# Supplementary Note: Sequence variation in a nanobody against a Bacillus DUF1878 domain-containing protein

The site considered here sets a mixed chemical problem. Part of it is a greasy helical surface edged with acidic and polar groups. Beside that lies a short loop carrying two adjacent arginines and a tryptophan. A binder must bury nonpolar side chains against the first part while satisfying concentrated positive charge on the second. The target is a DUF1878 domain-containing protein from Bacillus, and the binder is a nanobody (VHH). Every structure and every outcome described below was computed, not measured.

Target sequence: MENMELEDRLALIEFRQQLLFENTEFSRFLFETKVTKEQLDRIFDLMDALSEEIREEKLITHSSYEQQIYEIVPAKRGNYHFAESISRILHEGRRWPEVFEHVYGSMEKFKSYLNKK

Starting nanobody sequence: EVQLLESGGGLVQPGGSLRLSCAASGRSLSGLNVAWFRQAPGKERELVSEISMVGIIGYADSVKGRFTISRDNSKNTLYLQMNSLKPEDTAVYYCNAIVYRGISETEYWGQGTLVTVSS

A model of the two together, with the target as the first chain:
């Protein structure tokens, strides 16, 4: 048990060091919010799945998207700013840009952001 | 490593058409985020159109209905068909690709091709 905890802690430290090395808005966000490597992998799998659903013209609501994020990162349950930030920051980096646009693109508070050139 | 080479720019009258090409080497463009950007004199570089990793296409509002982005995977080439050209479309057009590996990203740019729309 203690060796499993030490190995998990070392993996987390190594991942957080990688986040600092990359030094992007997204990597800093992951660092500040303490997302683990395993959680990040699941977030990326979710983004891939959502992108495919959007390509197939399925409707994805913000509440459905947010709940799926909370299932991945239970410590952030109810924190809609966390879920919004993931898709927005990825959109800014042009990674899965369709997700933020589909899920949040009609919301008034984001129209100014999305209409900027 | 990805290398991008644009071609097809030139002088055209308002209302005319041009087709830009971006030949890629070093890596297939399939499955990458690819885009066209442009920069007019004295202005910031702006996104014109993109194809996401899953193939979803986006356009800037200023070019919707006039420009068409496409990709030919057999030639590893990205295209921009520009119709109904206007003087405000005058710019250097740049091809762009992003390669993601986990949280890492590498962005590649071509050298640009000049498009001038003038009577």
């Amino acid at each position: 048990m203690e060796n499993m905890e030490l190995e998990d802690r070392l993996a987390l430290i190594e991942f957080r060091q990688q986040l600092l090395f990359e030094n992007t808005e997204f990597s800093r966000f992951l660092f500040e919010t303490k997302v683990t490597k395993e959680q990040l992998d699941r977030i990326f799998d979710l983004m891939d799945a959502l992108s495919e659903e959007i390509r197939e013209e399925k409707l994805i609501t913000h509440s459905s998207y947010e709940q799926q994020i909370y299932e991945i990162v239970p410590a952030k349950r109810g924190n809609y700013h966390f879920a919004e930030s993931i898709s927005r920051i990825l959109h800014e980096g042009r990674r899965w840009p369709e997700v933020f646009e589909h899920v949040y693109g009609s919301m008034e508070k984001f129209k100014s952001y999305l209409n900027k050139k | 490593e990805v290398q991008l080479l644009e071609s097809g720019g030139g002088l055209v009258q308002p209302g005319g058409s041009l087709r830009l090409s971006c030949a890629a080497s070093g890596r297939s463009l399939s499955g990458l985020n690819v885009a066209w950007f442009r920069q007019a004199p004295g202005k910031e570089r702006e996104l014109v159109s993109e194809i996401s990793m899953v193939g979803i296409i986006g356009y800037a509002d200023s070019v919707k209905g006039r420009f068409t982005i496409s990709r030919d995977n057999s030639k590893n080439t990205l295209y921009l068909q520009m119709n109904s050209l206007k003087p405000e479309d005058t710019a250097v057009y740049y091809c762009n690709a992003i390669v993601y590996r986990g949280i890492s990203e590498t962005e590649y740019w071509g050298q640009g091709t000049l498009v001038t729309v003038s009577s």

Numbering is sequential along each chain. In the starting model, target Arg94 was the hub. Binder Glu50 (CDR2) and Glu107 (CDR3) formed salt bridges with it, Asn33 (CDR1) and Asn96 (CDR3) hydrogen-bonded to it, and Phe37 (framework) and Ile98 (CDR3) packed against it. Elsewhere, CDR2 covered target Ser51 to Arg55 and Trp96 to Glu98, while Ile103 (CDR3) sat among target Gln18, Leu19, Glu22, Leu40 and Phe44.

## 1. Tyr100 to Ile with Ser104 to Thr

Both mutations fell in CDR3. The Tyr100 side chain hydrogen-bonded to the backbone of target Gly93 and Arg94 and packed on Arg95; Ser104 hydrogen-bonded to target Glu22. What the pair produced, where the target is concerned, was much weaker predicted binding. The starting design remained the current lead. No pose was reliable enough to show new contacts. Isoleucine cannot replace the tyrosine's hydrogen bonds or its aromatic ring, which may have contributed, but the two mutations were not separated.

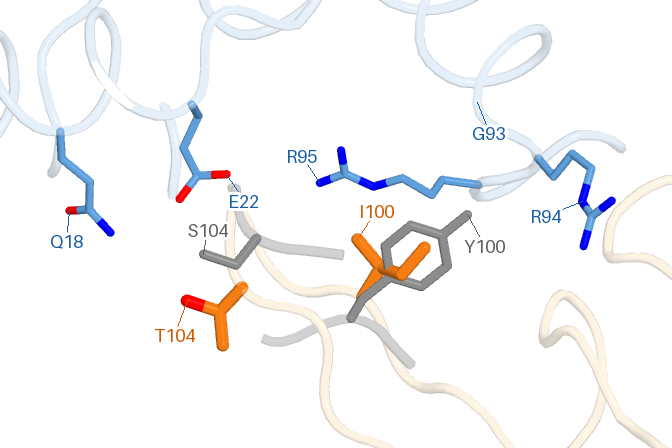
Close-up of Tyr100 to Ile and Ser104 to Thr, old side chains gray and new ones orange, with target residues Gln18, Glu22, Gly93, Arg94 and Arg95 in blue. Only one of the repeated predictions is pictured each time, with dashes for its possible hydrogen bonds; the description keeps to bonds found in a majority of the models.

## 2. Val54 to Gly with Glu105 to Ser

Val54, in CDR2, packed on target Ser51. Glu105, in CDR3, made only marginal contact with target Thr24 and Gly93. On the matter of this double mutation, binding was predicted to improve, and both changes were carried forward into the current lead. The backbone of Gly54 now hydrogen-bonded to target Arg55, and Ser105 lay at the fringe of Glu22. Ile103 no longer packed on target Phe44. Removing a negative charge near Glu22 may have helped, as may the new backbone bond; the variant cannot apportion the gain.

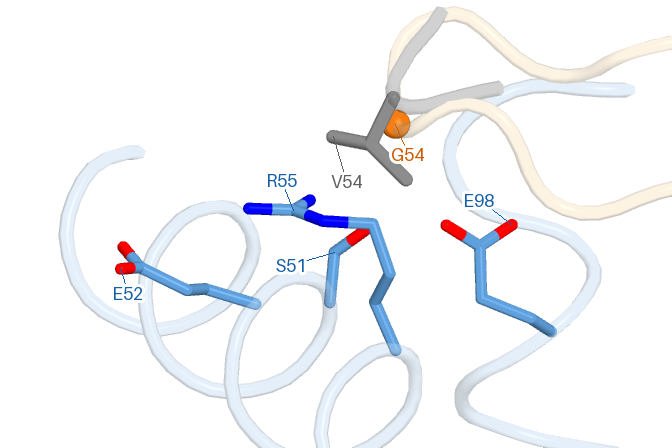
Close-up of Val54 to Gly, with target residues Ser51, Glu52, Arg55 and Glu98.

## 3. Ile103 to Trp

In the current lead, Ile103 (CDR3) packed on target Gln18, Leu19 and Glu22. The model said that Ile103 to Trp weakened the interface with the target. The current lead was unchanged. Trp103 reached more of the surface, packing on Phe15, Gln18, Leu19, Glu22, Leu40 and Phe44, but the hydrogen bond from binder Ser104 to target Glu22 disappeared. The larger side chain plausibly gained its nonpolar contact at the expense of neighboring polar contact.

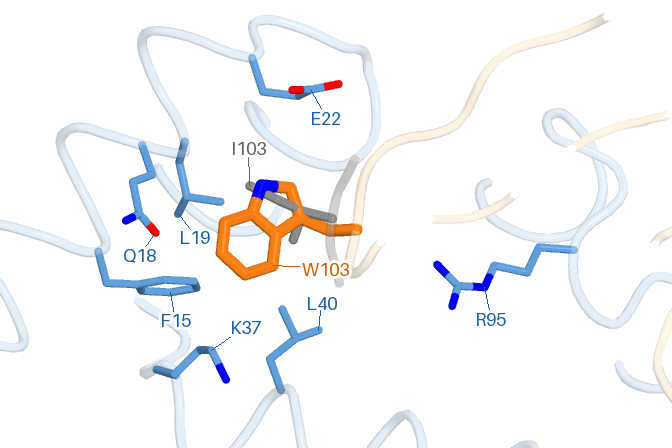
Close-up of Ile103 to Trp, with target residues Phe15, Gln18, Leu19, Glu22, Lys37, Leu40 and Arg95.

## 4. Ile98 to Trp

Ile98, in CDR3, packed on target Arg94, the residue on which much of the binder converges. The computed annotation for Ile98 to Trp was strongly affinity-reducing, and the mutation was not kept. The model offered no dependable pose, so the new contacts cannot be described. Tryptophan is far bulkier than isoleucine, and crowding around Arg94 is a reasonable, though unproven, explanation.

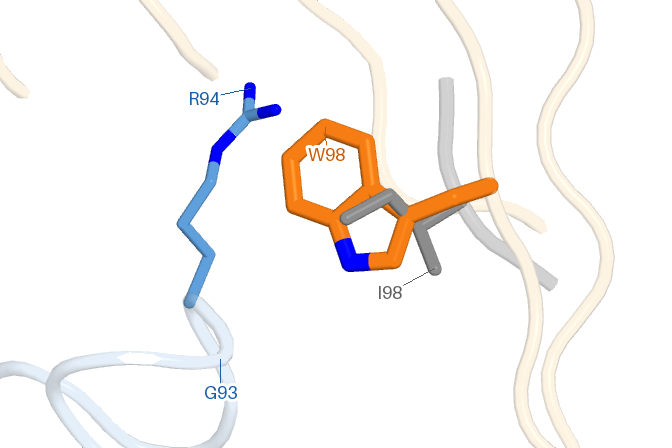
Close-up of Ile98 to Trp, with target residues Gly93 and Arg94.

## 5. Tyr100 to Lys

This variant revisited Tyr100 alone, with its side-chain hydrogen bonds to the backbone of target Gly93 and Arg94 and its packing on Arg95. When introduced into this binder, Tyr100 to Lys was predicted to impair binding to the target severely. The current lead stood. Lys100 formed a salt bridge with target Asp48, packed on Trp96 and made a backbone hydrogen bond to Arg95. Binder Arg101 also gained salt bridges with Asp45 and Asp48 and packing on Phe44. These additions evidently did not compensate; a likely cost was exchanging an aromatic ring for positive charge beside an arginine-rich loop.

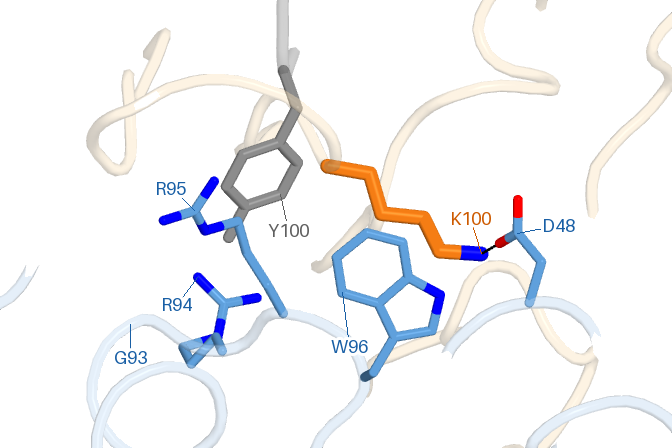
Close-up of Tyr100 to Lys, with target residues Asp48, Gly93, Arg94, Arg95 and Trp96.

## 6. Tyr100 to His

The same tyrosine, with the same contacts to target Gly93, Arg94 and Arg95, was next replaced by a smaller aromatic residue. What Tyr100 to His produced, where the target is concerned, was predicted binding that was about unaltered. The mutation was not adopted. His100 kept the packing on Arg95 but lost the side-chain hydrogen bonds to the backbone of Gly93 and Arg94. Retaining an aromatic ring against Arg95 may have offset that loss.

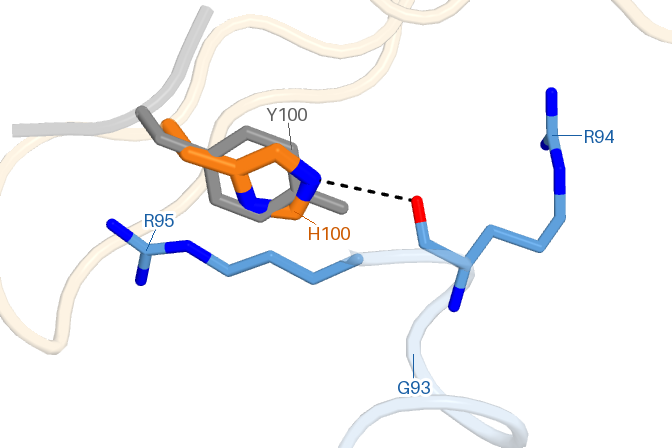
Close-up of Tyr100 to His, with target residues Gly93, Arg94 and Arg95.

## 7. Ile98 to Lys

Here the nonpolar Ile98, packed on target Arg94, was exchanged for a long, positively charged side chain. On the matter of Ile98 to Lys, predicted binding was largely unaffected, and the current lead kept its isoleucine. The Lys98 side chain hydrogen-bonded to the backbone of target Gly93, while its charge sat close to the like charge of Arg94. The new hydrogen bond and the repulsion may roughly have cancelled.

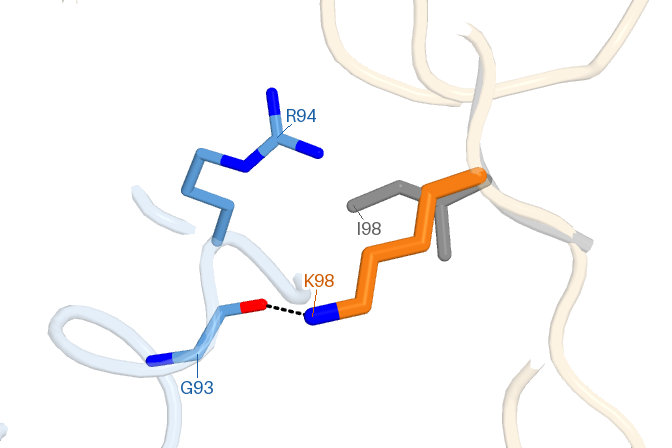
Close-up of Ile98 to Lys, with target residues Gly93 and Arg94.

## 8. Asn33 to Asp with Ser105 to Ala

Asn33, in CDR1, hydrogen-bonded through its side chain to both the backbone and the side chain of target Arg94. Ser105, in CDR3, made slight contact with target Glu22. The model said that the pair weakened the interface with the target, and neither mutation was retained. Asp33 formed a salt bridge with Arg94 and packed on it, whereas Ala105 had no lasting target contact. Loss of the hydrogen bond to the Arg94 backbone is one possible reason, but this variant alone cannot assign the penalty.

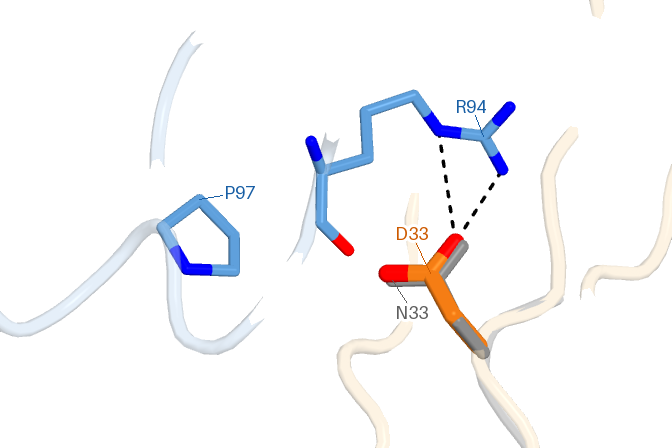
Close-up of Asn33 to Asp, with target residues Arg94 and Pro97.

## 9. Asn33 to Asp

The CDR1 mutation was then examined by itself, again replacing the asparagine that hydrogen-bonded to the backbone and side chain of target Arg94. The computed annotation for Asn33 to Asp was affinity-reducing, and Asn33 stayed in the current lead. Asp33 showed the same salt bridge and packing with Arg94 as in the double mutant. This isolates a predicted penalty for aspartate. Since binder Glu50 and Glu107 already paired with Arg94, a third acid may have added little to repay the lost backbone hydrogen bond.

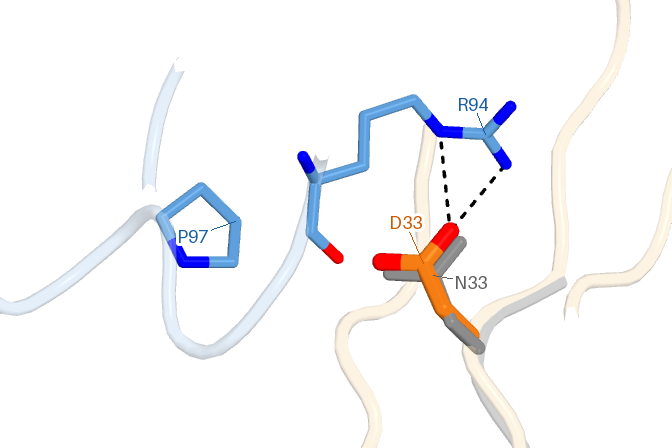
Close-up of Asn33 to Asp as a single mutation, with target residues Arg94 and Pro97.

## 10. Gly54 to Arg with Glu107 to Lys

Gly54 (CDR2) made a backbone hydrogen bond to target Arg55, and Glu107 (CDR3) made a salt bridge with target Arg94. When introduced into this binder, the two mutations together had little predicted effect on binding to the target. Neither was carried forward. Arg54 packed on Ser51 and formed salt bridges with Asp48 and Glu52, while Lys107 had no stable target contact. New charge pairing at one position may have balanced its loss at the other.

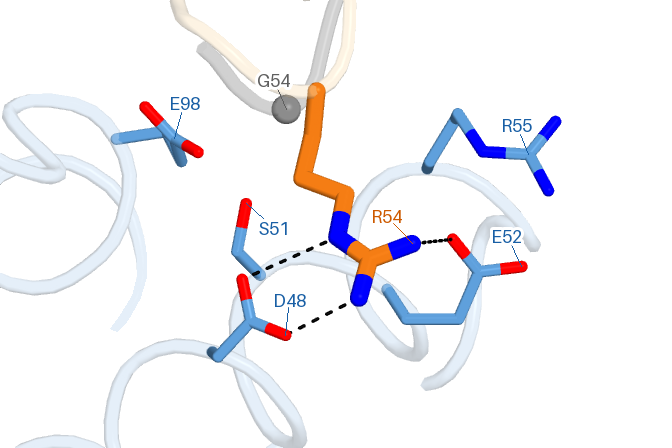
Close-up of Gly54 to Arg, with target residues Asp48, Ser51, Glu52, Arg55 and Glu98.

## 11. Asn33 to Asp with Gly54 to Val

This variant combined the CDR1 aspartate with a return to valine at position 54. It replaced the Asn33 hydrogen bonds to target Arg94 and the Gly54 backbone hydrogen bond to target Arg55. What the pair produced, where the target is concerned, was far weaker predicted binding, so the current lead remained in place. No trustworthy pose was available for either new residue. Asp33 alone had already carried a predicted cost; restoring Val54 may have deepened it, though the contacts cannot show how.

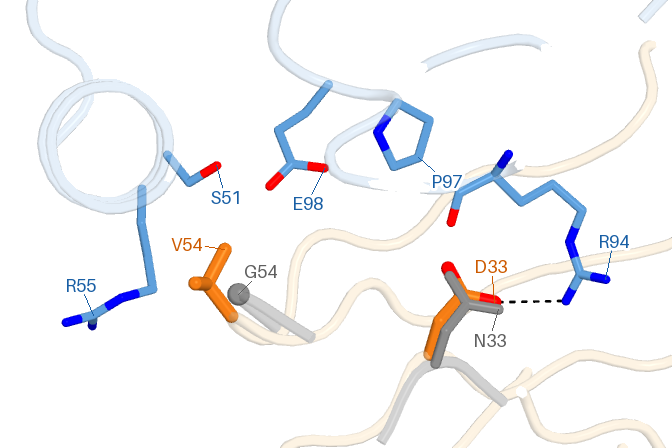
Close-up of Asn33 to Asp and Gly54 to Val, with target residues Ser51, Arg55, Arg94, Pro97 and Glu98.

## 12. Ala35 to Gly

Ala35, in CDR1, lay at the margin of the interface and only grazed target Arg94. On the matter of Ala35 to Gly, predicted binding was essentially unaffected, and alanine was kept. Gly35 had the same slight contact with Arg94. Removing one small methyl group from a peripheral position apparently changed little.

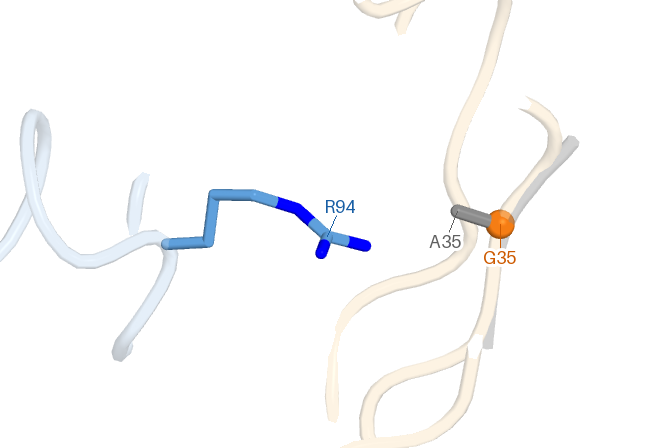
Close-up of Ala35 to Gly, with target residue Arg94.

## 13. Tyr100 to Asn with Gly102 to Leu

Both mutations were in CDR3. Tyr100 retained its side-chain hydrogen bonds to the backbone of target Gly93 and Arg94 and its packing on Arg95, and Gly102 made a backbone hydrogen bond to Arg95. The model said that the pair greatly weakened the interface with the target; neither was kept. Asn100 still packed on Arg95. Leu102 preserved the backbone bond and packed on Lys37, Leu40 and Phe44, and the backbone of binder Arg101 also bonded to Arg95. However, binder Glu50 now lay near the like charge of target Glu101. That repulsion and the lost aromatic ring are both plausible contributors.

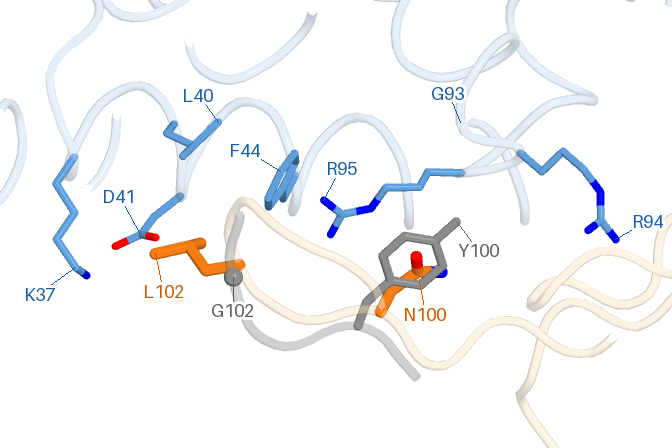
Close-up of Tyr100 to Asn and Gly102 to Leu, with target residues Lys37, Leu40, Asp41, Phe44, Gly93, Arg94 and Arg95.

## 14. Tyr100 to Phe

This mutation removed only the hydroxyl group of Tyr100, whose side chain hydrogen-bonded to the backbone of target Gly93 and Arg94 and packed on Arg95. The computed annotation for Tyr100 to Phe was affinity-enhancing, and Phe100 joined Gly54 and Ser105 in the current lead. Phe100 kept the packing on Arg95 without the hydrogen bonds. One inference is that the aromatic surface mattered more here than the hydroxyl, which must shed water to be buried.

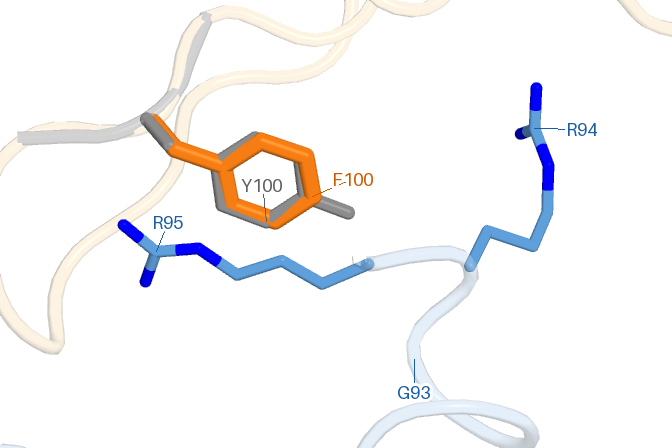
Close-up of Tyr100 to Phe, with target residues Gly93, Arg94 and Arg95.

## 15. Ile56 to Val

Ile56, in CDR2, packed on target Ile54, Arg55 and Glu98. When introduced into this binder, Ile56 to Val had almost no predicted effect on binding to the target, and isoleucine was retained. Val56 still packed on Arg55 and Glu98 but no longer on Ile54. The shorter side chain remained nonpolar, which may explain why the lost contact cost so little.

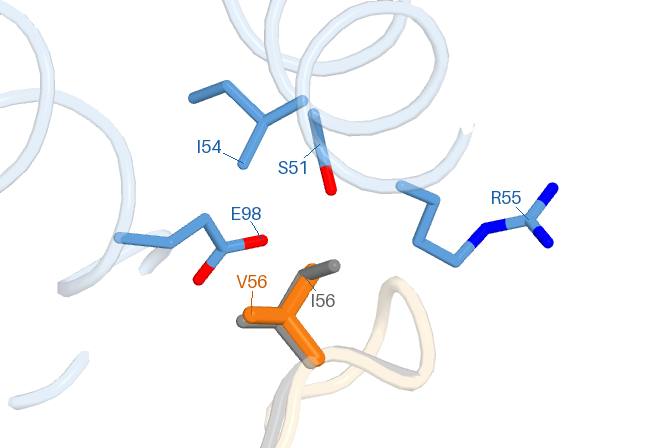
Close-up of Ile56 to Val, with target residues Ser51, Ile54, Arg55 and Glu98.

## 16. Gly54 to Asn with Ile98 to Pro

Gly54 supplied the backbone hydrogen bond to target Arg55, and Ile98 packed on target Arg94. What the two mutations produced, where the target is concerned, was weaker predicted binding, and neither was adopted. Asn54 packed on Ser51 and Arg55 and hydrogen-bonded to Ser51, Glu52 and Arg55. Pro98 still packed on Arg94, but binder Asn33 lost its hydrogen bond to the Arg94 side chain. That loss may matter, although the separate effects remain unresolved.

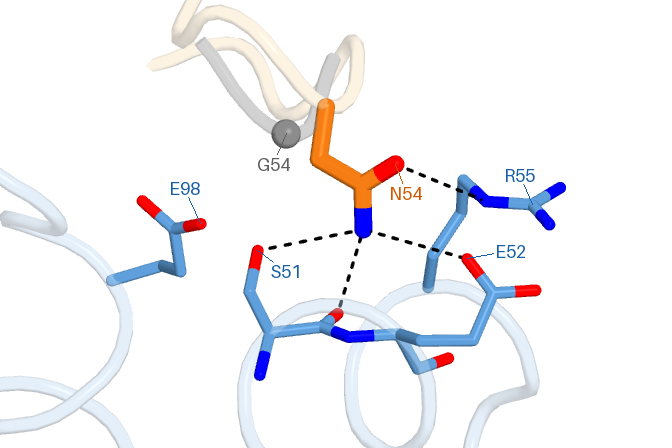
Close-up of Gly54 to Asn, with target residues Ser51, Glu52, Arg55 and Glu98.

## The final design and what this target wants

The overall best was the lead from variant 14, which differs from the starting nanobody by Val54 to Gly, Glu105 to Ser and Tyr100 to Phe. It was predicted to bind better than the start, with a confidently modelled interface.

Final nanobody sequence: EVQLLESGGGLVQPGGSLRLSCAASGRSLSGLNVAWFRQAPGKERELVSEISMGGIIGYADSVKGRFTISRDNSKNTLYLQMNSLKPEDTAVYYCNAIVFRGISSTEYWGQGTLVTVSS

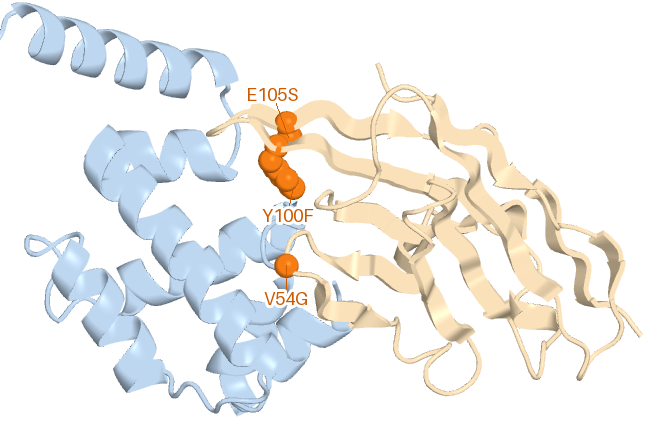
The whole final complex, target pale blue and binder pale orange, with the side chains that differ from the start shown as orange spheres.

The predictions favor a binder that surrounds target Arg94 with complementary polar and acidic groups. Asn33 is preferred over aspartate, so adding negative charge is not automatically useful. Glu50 and Asn96 also engage Arg94, but neither was varied. Glu107 pairs with it too, yet its replacement by lysine was tolerated alongside Arg54, leaving its individual importance open.

Position 100 favors an aromatic side chain against target Arg95: phenylalanine was best, and tyrosine and histidine were roughly equivalent. Lysine is best avoided there; isoleucine and asparagine fared badly too, but only in company with other mutations. Position 98 tolerates isoleucine or lysine but not tryptophan, while proline remains uncertain. At position 103, a mid-sized nonpolar residue such as isoleucine suits target Leu19 and its neighbors better than tryptophan. Position 56 accepts either isoleucine or valine.

Glycine at position 54 belongs to the best design, but every change there came with another mutation, so its own value is unproven. The same caution applies to Ser105. The broader lesson is that added contacts did not reliably bring better predicted binding: Trp103, Lys100 and the Asn100 and Leu102 pair all gained some and still lost ground.